Reading an antibody interface on DsrC

A single cysteine lies among the aromatic rings and small polar residues of a largely helical site on DsrC, a sulfur relay protein from Clostridia. The binder aimed at this site is an antibody Fv. All structures and binding effects described here come from computer prediction, not from experiments.

Target sequence: MTILVKEGYLLDFGAWNREIAKLLAEYDNIYILSEQQWQIIFFIRDYFHDFKRIPSIFKICGATGLTTIDICRLFPRGPVRSAARIAGVPSSFCTGPPVLDNP

Starting design: VH: QVQLVQSGAEVKKPGSSVKVSCKASGDSISRLTFSWVRQAPGQGLEWMGGIIPRFDKTNYAPKFQDTVTITADKSTNTVYMEMRSLRSEDTAVYYCASINVFTTPDETKEPWGQGTLVTVSS VL: QSALTQPASVSGSPGQSITISCTGTSSDVGDYSLVSWYQQHPGKAPKLMIFDDSERPSGVSNRFSGSKSGNTASLTISGLQVEDEADYYCSSKNFNTNLYVFGGGTKLTVL

The predicted pose of the binder on its target:
Amino acid sequence: MTILVKEGYLLDFGAWNREIAKLLAEYDNIYILSEQQWQIIFFIRDYFHDFKRIPSIFKICGATGLTTIDICRLFPRGPVRSAARIAGVPSSFCTGPPVLDNP
Amino acid sequence: QVQLVQSGAEVKKPGSSVKVSCKASGDSISRLTFSWVRQAPGQGLEWMGGIIPRFDKTNYAPKFQDTVTITADKSTNTVYMEMRSLRSEDTAVYYCASINVFTTPDETKEPWGQGTLVTVSS
Amino acid sequence: QSALTQPASVSGSPGQSITISCTGTSSDVGDYSLVSWYQQHPGKAPKLMIFDDSERPSGVSNRFSGSKSGNTASLTISGLQVEDEADYYCSSKNFNTNLYVFGGGTKLTVL
Repeated sequence: MTILVKEGYLLDFGAWNREIAKLLAEYDNIYILSEQQWQIIFFIRDYFHDFKRIPSIFKICGATGLTTIDICRLFPRGPVRSAARIAGVPSSFCTGPPVLDNP
Repeated sequence: QVQLVQSGAEVKKPGSSVKVSCKASGDSISRLTFSWVRQAPGQGLEWMGGIIPRFDKTNYAPKFQDTVTITADKSTNTVYMEMRSLRSEDTAVYYCASINVFTTPDETKEPWGQGTLVTVSS
Repeated sequence: QSALTQPASVSGSPGQSITISCTGTSSDVGDYSLVSWYQQHPGKAPKLMIFDDSERPSGVSNRFSGSKSGNTASLTISGLQVEDEADYYCSSKNFNTNLYVFGGGTKLTVL
């Protein structure tokens, strides 16, 4: 089974697993995903599953107990968009209108 | 709909401790976050701290960091606040409140418990 | 770390609009903080009326609106009703520290 990834984005949200997440993270030069990075990634996956939207950074803070400073340190190439990409959110959902939750 | 029911009123002596429970129904506490807020008689609201049960992660106001412990028990769907070294100025109504982090703004609710009066007197 | 300043009391007549202010530092009322407003009737738990500066929770009347400008947040109640008589508290969460603070509260009297 070939898993389709184009330009760092997983094409099928449902095909995601932890090994694919590690591959996606390598596109951002992240070679080891920490426990805190996994907490953010899994929250984004659950949120997207429920709402087909990317949560705001403030929603991520509330859900994980991390600060905005922590999240920027954990995902330096774009704290919300990088984490959403690694979580397997397709690019079509990342390039649409701003999400309803706060940036 | 999420509902929060707290344990009953308590009378305590100075120097003792109290543990207040907050039982949730209508959703798993793993999908919720919780805050504890107190209100002394005739006074305003004071945030004490909170917990994210999914990650067992706590955060405390600096005033309470050394005397308050917030915990969660997923098997009973209950959150607890324990306050040690009680003083008379800790006499207050203690509230729990929750938010579901898996919501959009238009569906957000914040249920509060009914409050628990803790009276500290010699 | 600073208290949020609210007027001690405000009053209005049925049908009027009133505004309650909440002023803090830039760290308490600014770009990395979000303000909430709570209504509390005597003997009752607080009820969330506004969150994220201006959002209404499910089931809250659109007579309640929130705004934030500079270091001041405002709660506006239009079409004032007798049952709006209560204590009102602002709160803020600073997302750089994850700490909450409450204002001192405002007693609204409906005359």

Binder residues carry the prefix H: (heavy chain) or L: (light chain), and unprefixed residues belong to the target. Numbering runs sequentially along each chain. Each design modifies the running best, initially the starting design, and its changes carry forward only if it becomes the new running best.

1. Problem: H:Thr104 in CDR-H3 rests on Phe51, and L:Leu34 in CDR-L1 on Phe58. Should H:Thr104→Ser with L:Leu34→Arg be considered a predicted gain-of-binding variant? Solution: No, it is predicted to lose binding. Arginine still meets Phe58, but serine only grazes Tyr47, Phe51 and Lys59. Despite new contacts elsewhere, L:Phe95 also slips off Phe58. Either the missing methyl or the added charge may suit these rings poorly.

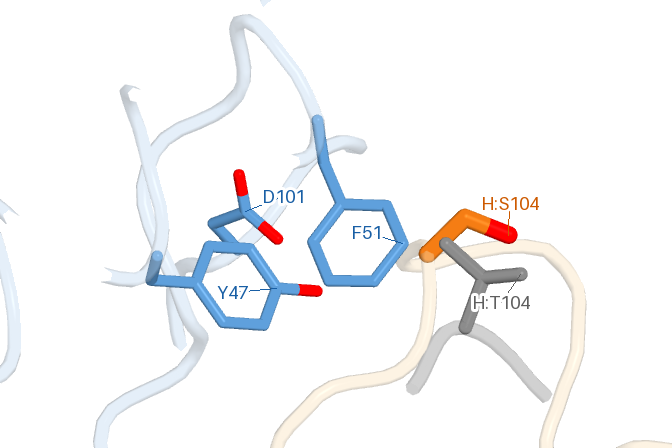
H:Thr104→Ser near the target's Tyr47, Phe51 and Asp101, with the old side chain gray, the new one orange and target residues blue. Only one of the repeated predictions is pictured each time, with dashes for its possible hydrogen bonds; the text counts only contacts that most of the models share.

2. Problem: H:Val101 in CDR-H3 touches Phe43 and Ala63. L:Phe95 in CDR-L3 lies against Phe58 and Cys61 and makes a backbone hydrogen bond with Thr68. Is the modelled interaction likely to be reinforced by H:Val101→Leu with L:Phe95→Ile? Solution: No, it is likely undermined. Leucine keeps valine's partners, whereas isoleucine trades all of phenylalanine's for Ile69, and neighboring L:Asn96 loses its contacts. The light-chain change is therefore the likelier cause.

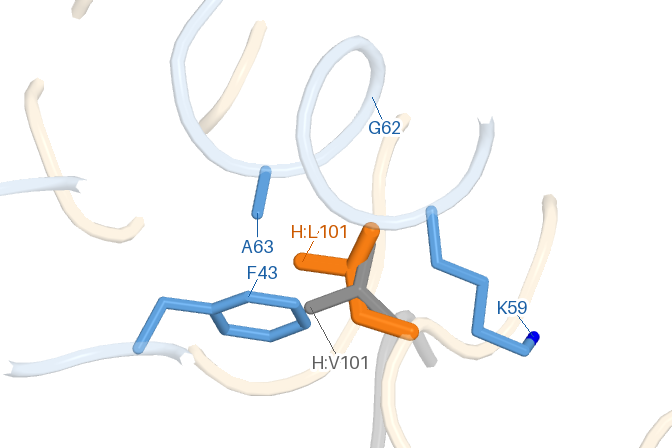
H:Val101→Leu beside Phe43, Lys59, Gly62 and Ala63.

3. Problem: H:Phe55 in CDR-H2 contacts Gln39 and Thr64, while L:Asn96 in CDR-L3 hydrogen-bonds to Thr68 and touches Ile69. If we swap in H:Phe55→Tyr and L:Asn96→Thr, is the binder predicted to hold on any differently? Solution: Yes, it holds on better in the model and becomes the running best. Tyrosine keeps both partners, and threonine keeps Ile69 but gives up the hydrogen bond. These contacts do not explain the gain, and neither change can be credited alone.

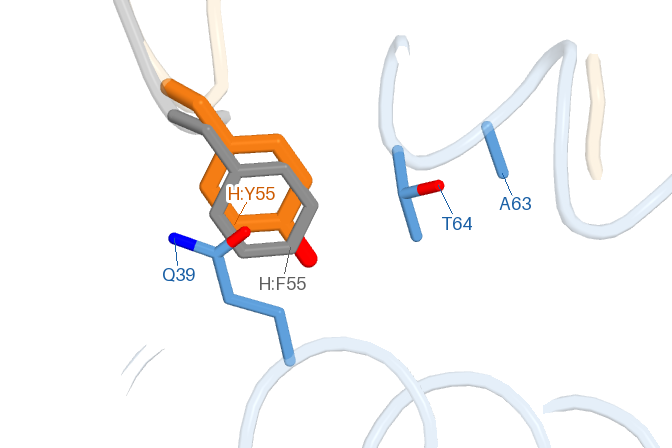
H:Phe55→Tyr beside Gln39, Ala63 and Thr64.

4. Problem: H:Arg31 in CDR-H1, initially salt-bridged to Asp50, now only brushes it, and H:Ile99 in CDR-H3 has no stable target contact. Is predicted binding lost with H:Arg31→Lys and H:Ile99→Asn? Solution: No, it is gained, making this the running best. Neither new residue steadily touches the target, but H:Lys57 acquires a hydrogen bond to the Gly65 backbone. The benefit may be indirect, through the way the loops settle.

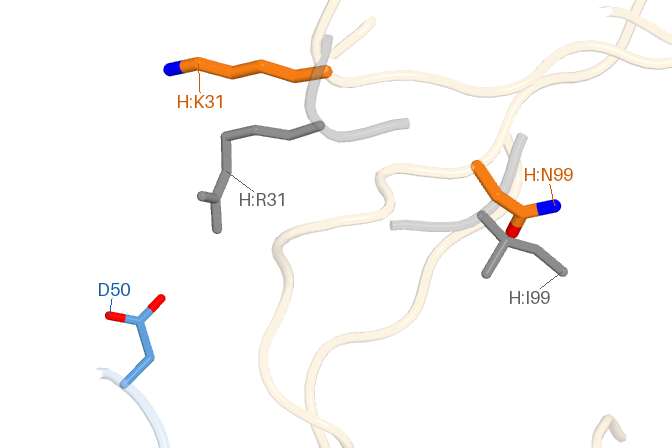
H:Arg31→Lys and H:Ile99→Asn, shown with Asp50.

5. Problem: L:Phe95 sets its ring against Phe58 and Cys61 while its backbone pairs with Thr68. Does L:Phe95→Met strengthen predicted binding? Solution: No, predicted binding gets weaker. Methionine keeps these contacts and adds another backbone hydrogen bond to Thr68, so the contacts alone do not account for the decline. A flat, rigid ring plausibly fits here better than a flexible chain.

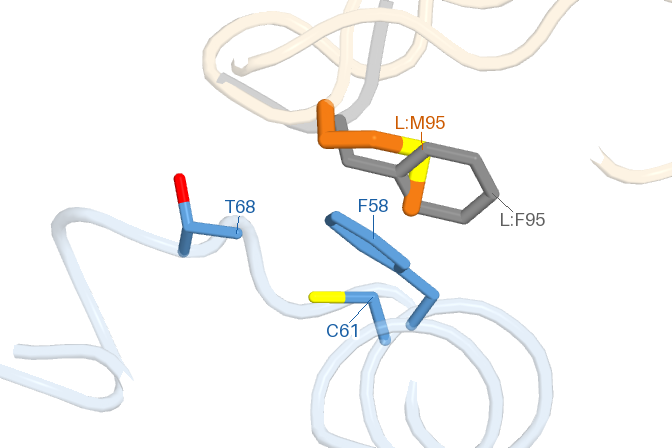
L:Phe95→Met beside Phe58, Cys61 and Thr68.

6. Problem: H:Lys57 in CDR-H2 lies against Gly65 and bonds to its backbone, and L:Leu34 touches Phe58. If H:Lys57→Gln and L:Leu34→Tyr were made, would modelled binding suffer? Solution: Yes, it would suffer badly. Glutamine only skims Gln39, Thr64 and Gly65, and tyrosine finds no lasting partner. Lysine's reach to the backbone and leucine's compact fit may both matter, but their shares cannot be separated.

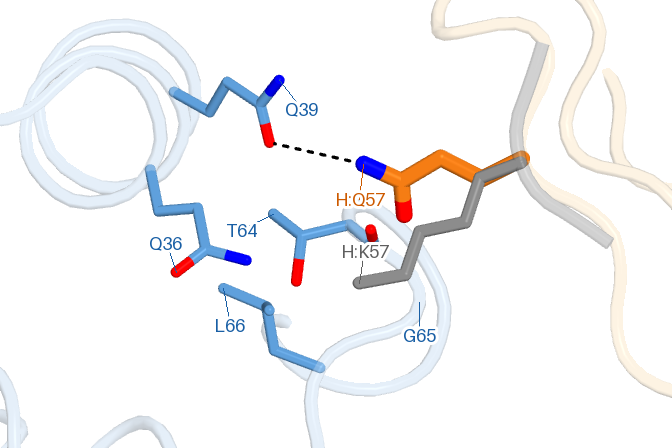
H:Lys57→Gln near Gln36, Gln39, Thr64, Gly65 and Leu66.

7. Problem: H:Phe102 in CDR-H3 contacts only Phe43 in the running best. Should H:Phe102→His be considered a predicted gain-of-binding variant? Solution: Yes, it gains predicted binding and becomes the running best. Histidine nestles against Asp46, Tyr47, Asp50 and Phe51 and hydrogen-bonds to Asp50. H:Val101 also gains contact with Gly62 and a backbone hydrogen bond to Lys59. A polar ring probably suits this mixed patch because it can both lie against aromatics and donate a hydrogen bond to a carboxylate.

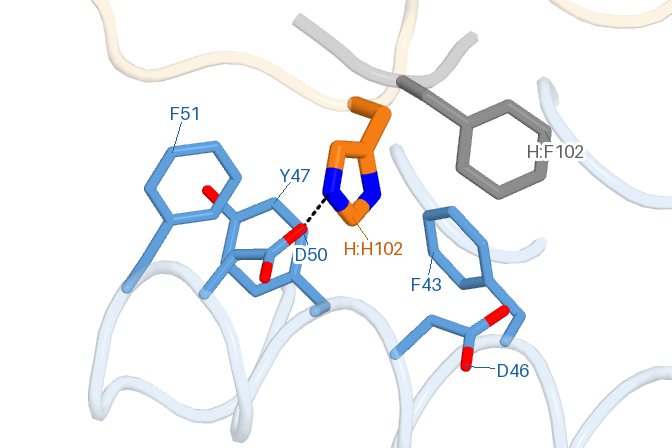
H:Phe102→His among Phe43, Asp46, Tyr47, Asp50 and Phe51.

8. Problem: H:Val101 touches Phe43, Gly62 and Ala63 and bonds through its backbone to Lys59, while L:Phe95 covers Phe58 and Cys61. Is the modelled interaction likely to be reinforced by H:Val101→Pro with L:Phe95→Lys? Solution: No, it is likely undermined severely. Proline keeps the packing but loses the hydrogen bond, and lysine loses Cys61. A constrained backbone and a charge on a nonpolar patch could each contribute.

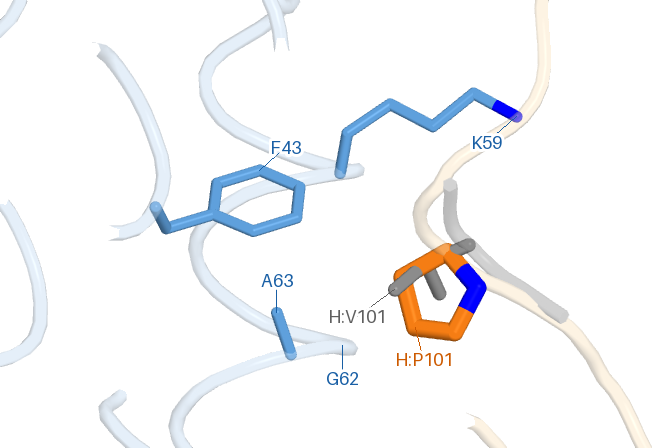
H:Val101→Pro beside Phe43, Lys59, Gly62 and Ala63.

9. Problem: H:Ile52 in CDR-H2 leans on Thr64, and L:Thr97 in CDR-L3 just reaches Thr67. If we swap in H:Ile52→Thr and L:Thr97→Ser, is the predicted hold any different? Solution: Yes, the binder is expected to lose hold. Serine stays peripheral, but the new threonine merely grazes Gly62, Ala63 and Gly65, and H:Lys57 loses a hydrogen bond to the Thr64 backbone. Reduced nonpolar bulk at H:52 is the likelier explanation.

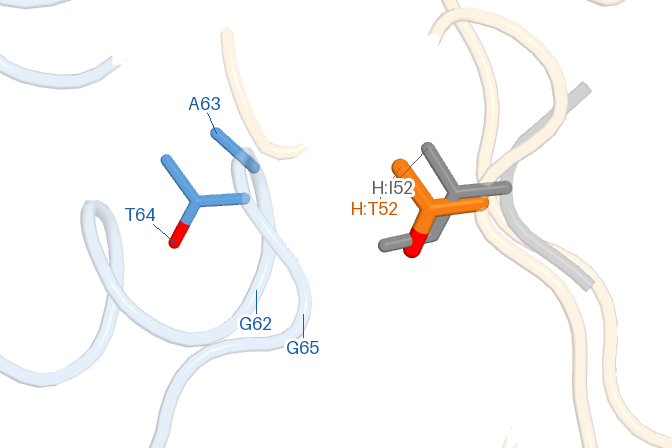
H:Ile52→Thr beside Gly62, Ala63, Thr64 and Gly65.

10. Problem: L:Tyr32 in CDR-L1 lightly brushes Phe58 and Thr68. Is predicted binding lost with L:Tyr32→Trp? Solution: No, it is roughly preserved, and the running best stays. The larger ring settles against both residues, yet this extra contact at the edge apparently adds little.

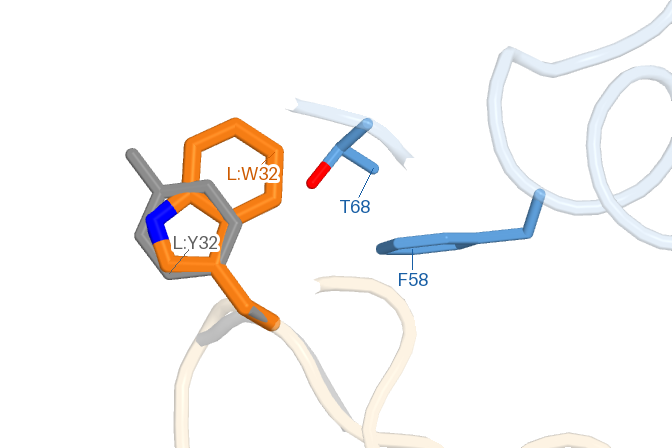
L:Tyr32→Trp beside Phe58 and Thr68.

11. Problem: H:Tyr55 rests on Gln39, and L:Phe95 on Phe58 and Cys61. Does H:Tyr55→Gln with L:Phe95→Asn strengthen predicted binding? Solution: No, it gets much weaker. Glutamine keeps Gln39 and hydrogen-bonds to it, but asparagine abandons Phe58, Cys61 and the Thr68 backbone bond, only skimming Thr67 and Thr68. H:Val101 also loses its bond to Lys59. The short polar side chain at L:95 probably leaves the nonpolar patch uncovered.

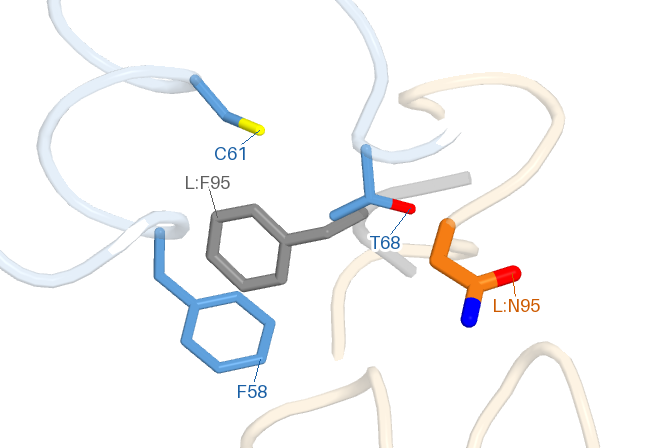
L:Phe95→Asn near Phe58, Cys61 and Thr68.

12. Problem: H:Thr103 in CDR-H3 makes backbone hydrogen bonds to Tyr47 and Lys59, and L:Phe95 spans Phe58 and Cys61. If H:Thr103→Leu and L:Phe95→Glu were made, would modelled binding suffer? Solution: Yes, greatly. Leucine loses the Tyr47 bond, glutamate loses Cys61, and L:Asn98 lets go of the Leu66 backbone. Placing a carboxylate against Phe58 is probably costly, though both changes may share the blame.

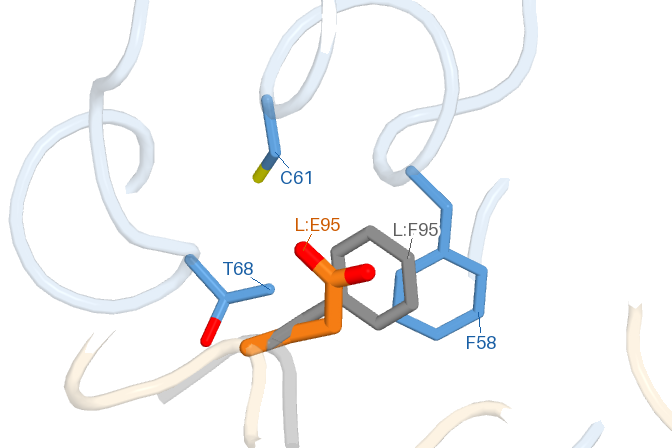
L:Phe95→Glu near Phe58, Cys61 and Thr68.

13. Problem: L:Phe95 contacts Phe58, Cys61 and Thr68, while L:Thr97 hardly meets Thr67. Should L:Phe95→Gln with L:Thr97→Ile be considered a predicted gain-of-binding variant? Solution: No, it loses predicted binding. Isoleucine remains marginal. Glutamine keeps Phe58 and the Thr68 bond but misses Cys61, and the L:Asn98 bond to Leu66 disappears. An amide seems a poor substitute for the ring.

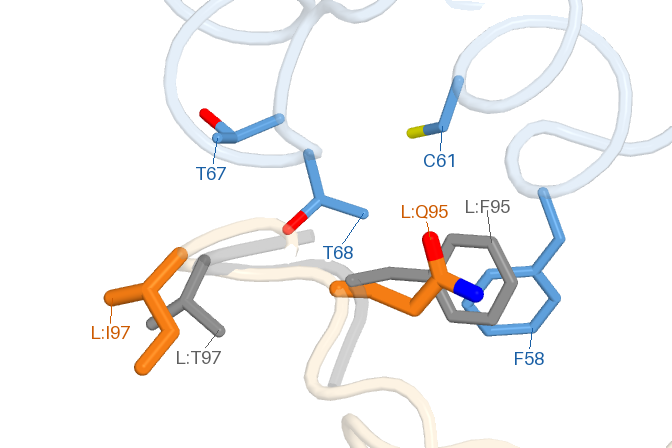
L:Phe95→Gln and L:Thr97→Ile with Phe58, Cys61, Thr67 and Thr68.

14. Problem: H:Tyr55 lies on Gln39, and the H:Thr103 backbone bonds to Tyr47 and Lys59. Is the modelled interaction likely to be reinforced by H:Tyr55→Gln with H:Thr103→Ile? Solution: No, it is likely undermined. Glutamine again bonds to Gln39, but both isoleucine and H:Val101 lose their bonds to Lys59, and H:Ile52 leaves Thr64. H:Val101 loses that bond in both designs containing H:Gln55, so the missing ring may matter as well as the bulkier H:103.

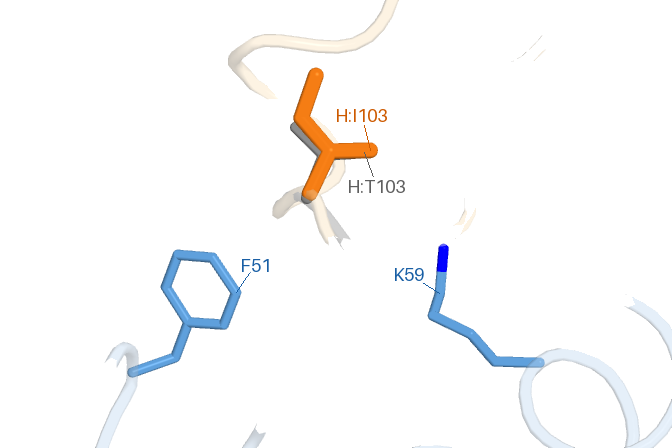
H:Thr103→Ile near Phe51 and Lys59.

15. Problem: H:Thr104 sits against Phe51. If we swap in H:Thr104→Pro, is the predicted hold any different? Solution: Not really, and the running best stays. Proline maintains the Phe51 contact, while H:Tyr55 picks up Thr64 and H:Thr103 adds a hydrogen bond to Lys59. A little nonpolar surface seems sufficient here, without the hydroxyl.

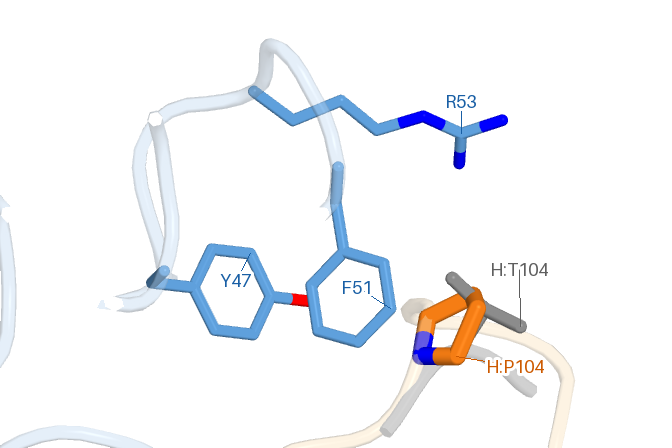
H:Thr104→Pro near Tyr47, Phe51 and Arg53.

16. Problem: H:Tyr55 touches Gln39, and H:Val101 sits on Phe43, Gly62 and Ala63, its backbone bonded to Lys59. Is predicted binding lost with H:Tyr55→Phe and H:Val101→Leu? Solution: No, it is about preserved, leaving the running best in place. Both residues retain their predecessors' contacts, and leucine also packs against Lys59. Unless the effects cancel, both positions tolerate these conservative changes.

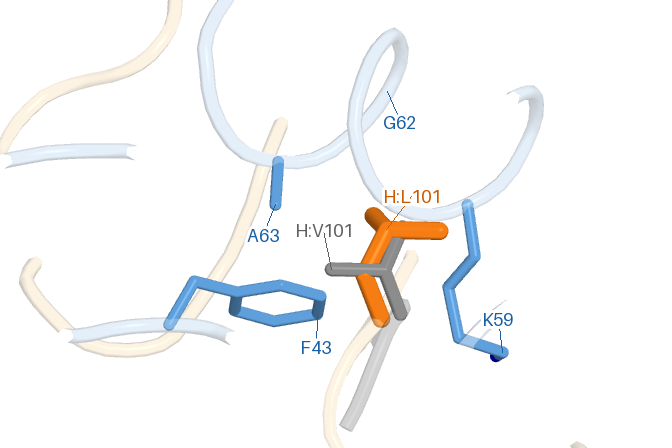
H:Val101→Leu among Phe43, Lys59, Gly62 and Ala63.

17. Problem: H:Val101 covers Phe43, Gly62 and Ala63, while H:His102 contacts Asp46, Tyr47, Asp50 and Phe51. Does H:Val101→Glu with H:His102→Phe strengthen predicted binding? Solution: No, it gets far weaker, and the binder shifts on the target. Glutamate forms a salt bridge with Lys59 but leaves the nonpolar patch, and phenylalanine keeps only Tyr47. The salt bridge apparently cannot make up for the lost packing and the Asp50 hydrogen bond.

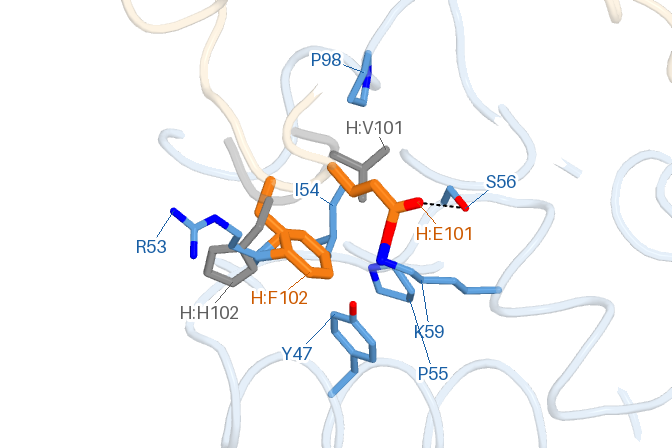
H:Val101→Glu and H:His102→Phe, with the old binder laid onto the new pose, near Tyr47, Arg53, Ile54, Pro55, Ser56, Lys59 and Pro98.

Design 7 is the best overall, with a confidently modelled interface and much better predicted binding than the start. It carries H:Arg31→Lys, H:Phe55→Tyr, H:Ile99→Asn, H:Phe102→His and L:Asn96→Thr.

Final design: VH: QVQLVQSGAEVKKPGSSVKVSCKASGDSISKLTFSWVRQAPGQGLEWMGGIIPRYDKTNYAPKFQDTVTITADKSTNTVYMEMRSLRSEDTAVYYCASNNVHTTPDETKEPWGQGTLVTVSS VL: QSALTQPASVSGSPGQSITISCTGTSSDVGDYSLVSWYQQHPGKAPKLMIFDDSERPSGVSNRFSGSKSGNTASLTISGLQVEDEADYYCSSKNFTTNLYVFGGGTKLTVL

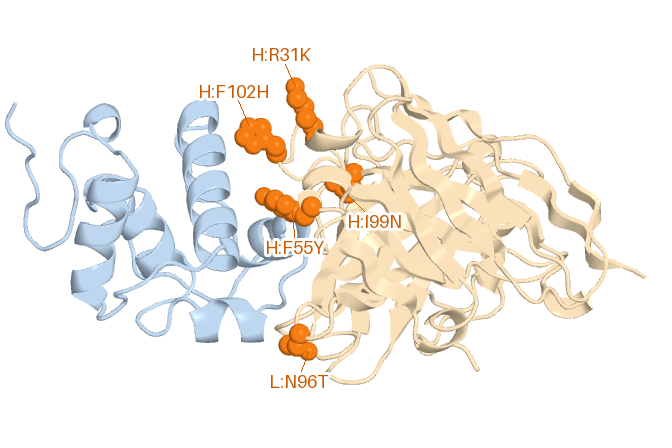
The whole final complex, with the target pale blue, the binder pale orange and side chains that differ from the start as orange spheres.

The predictions favor two rings above all: histidine at H:102, facing Asp46, Tyr47, Asp50 and Phe51, and phenylalanine at L:95, covering Phe58 and Cys61. Around them, they favor valine or leucine at H:101 over Phe43, and threonine or proline at H:104 against Phe51. With less certainty, since the evidence comes from paired changes, they also favor isoleucine at H:52, an aromatic at H:55, lysine at H:57, threonine at H:103, leucine at L:34 and threonine at L:96 by Ile69.

The models argue for preserving the hydrogen bonds to Tyr47, Lys59 and the stretch from Thr64 to Thr68, including those from L:Asn98. They argue against replacing the L:95 ring, placing charges on the nonpolar patches, or assuming that one extra contact will improve predicted binding.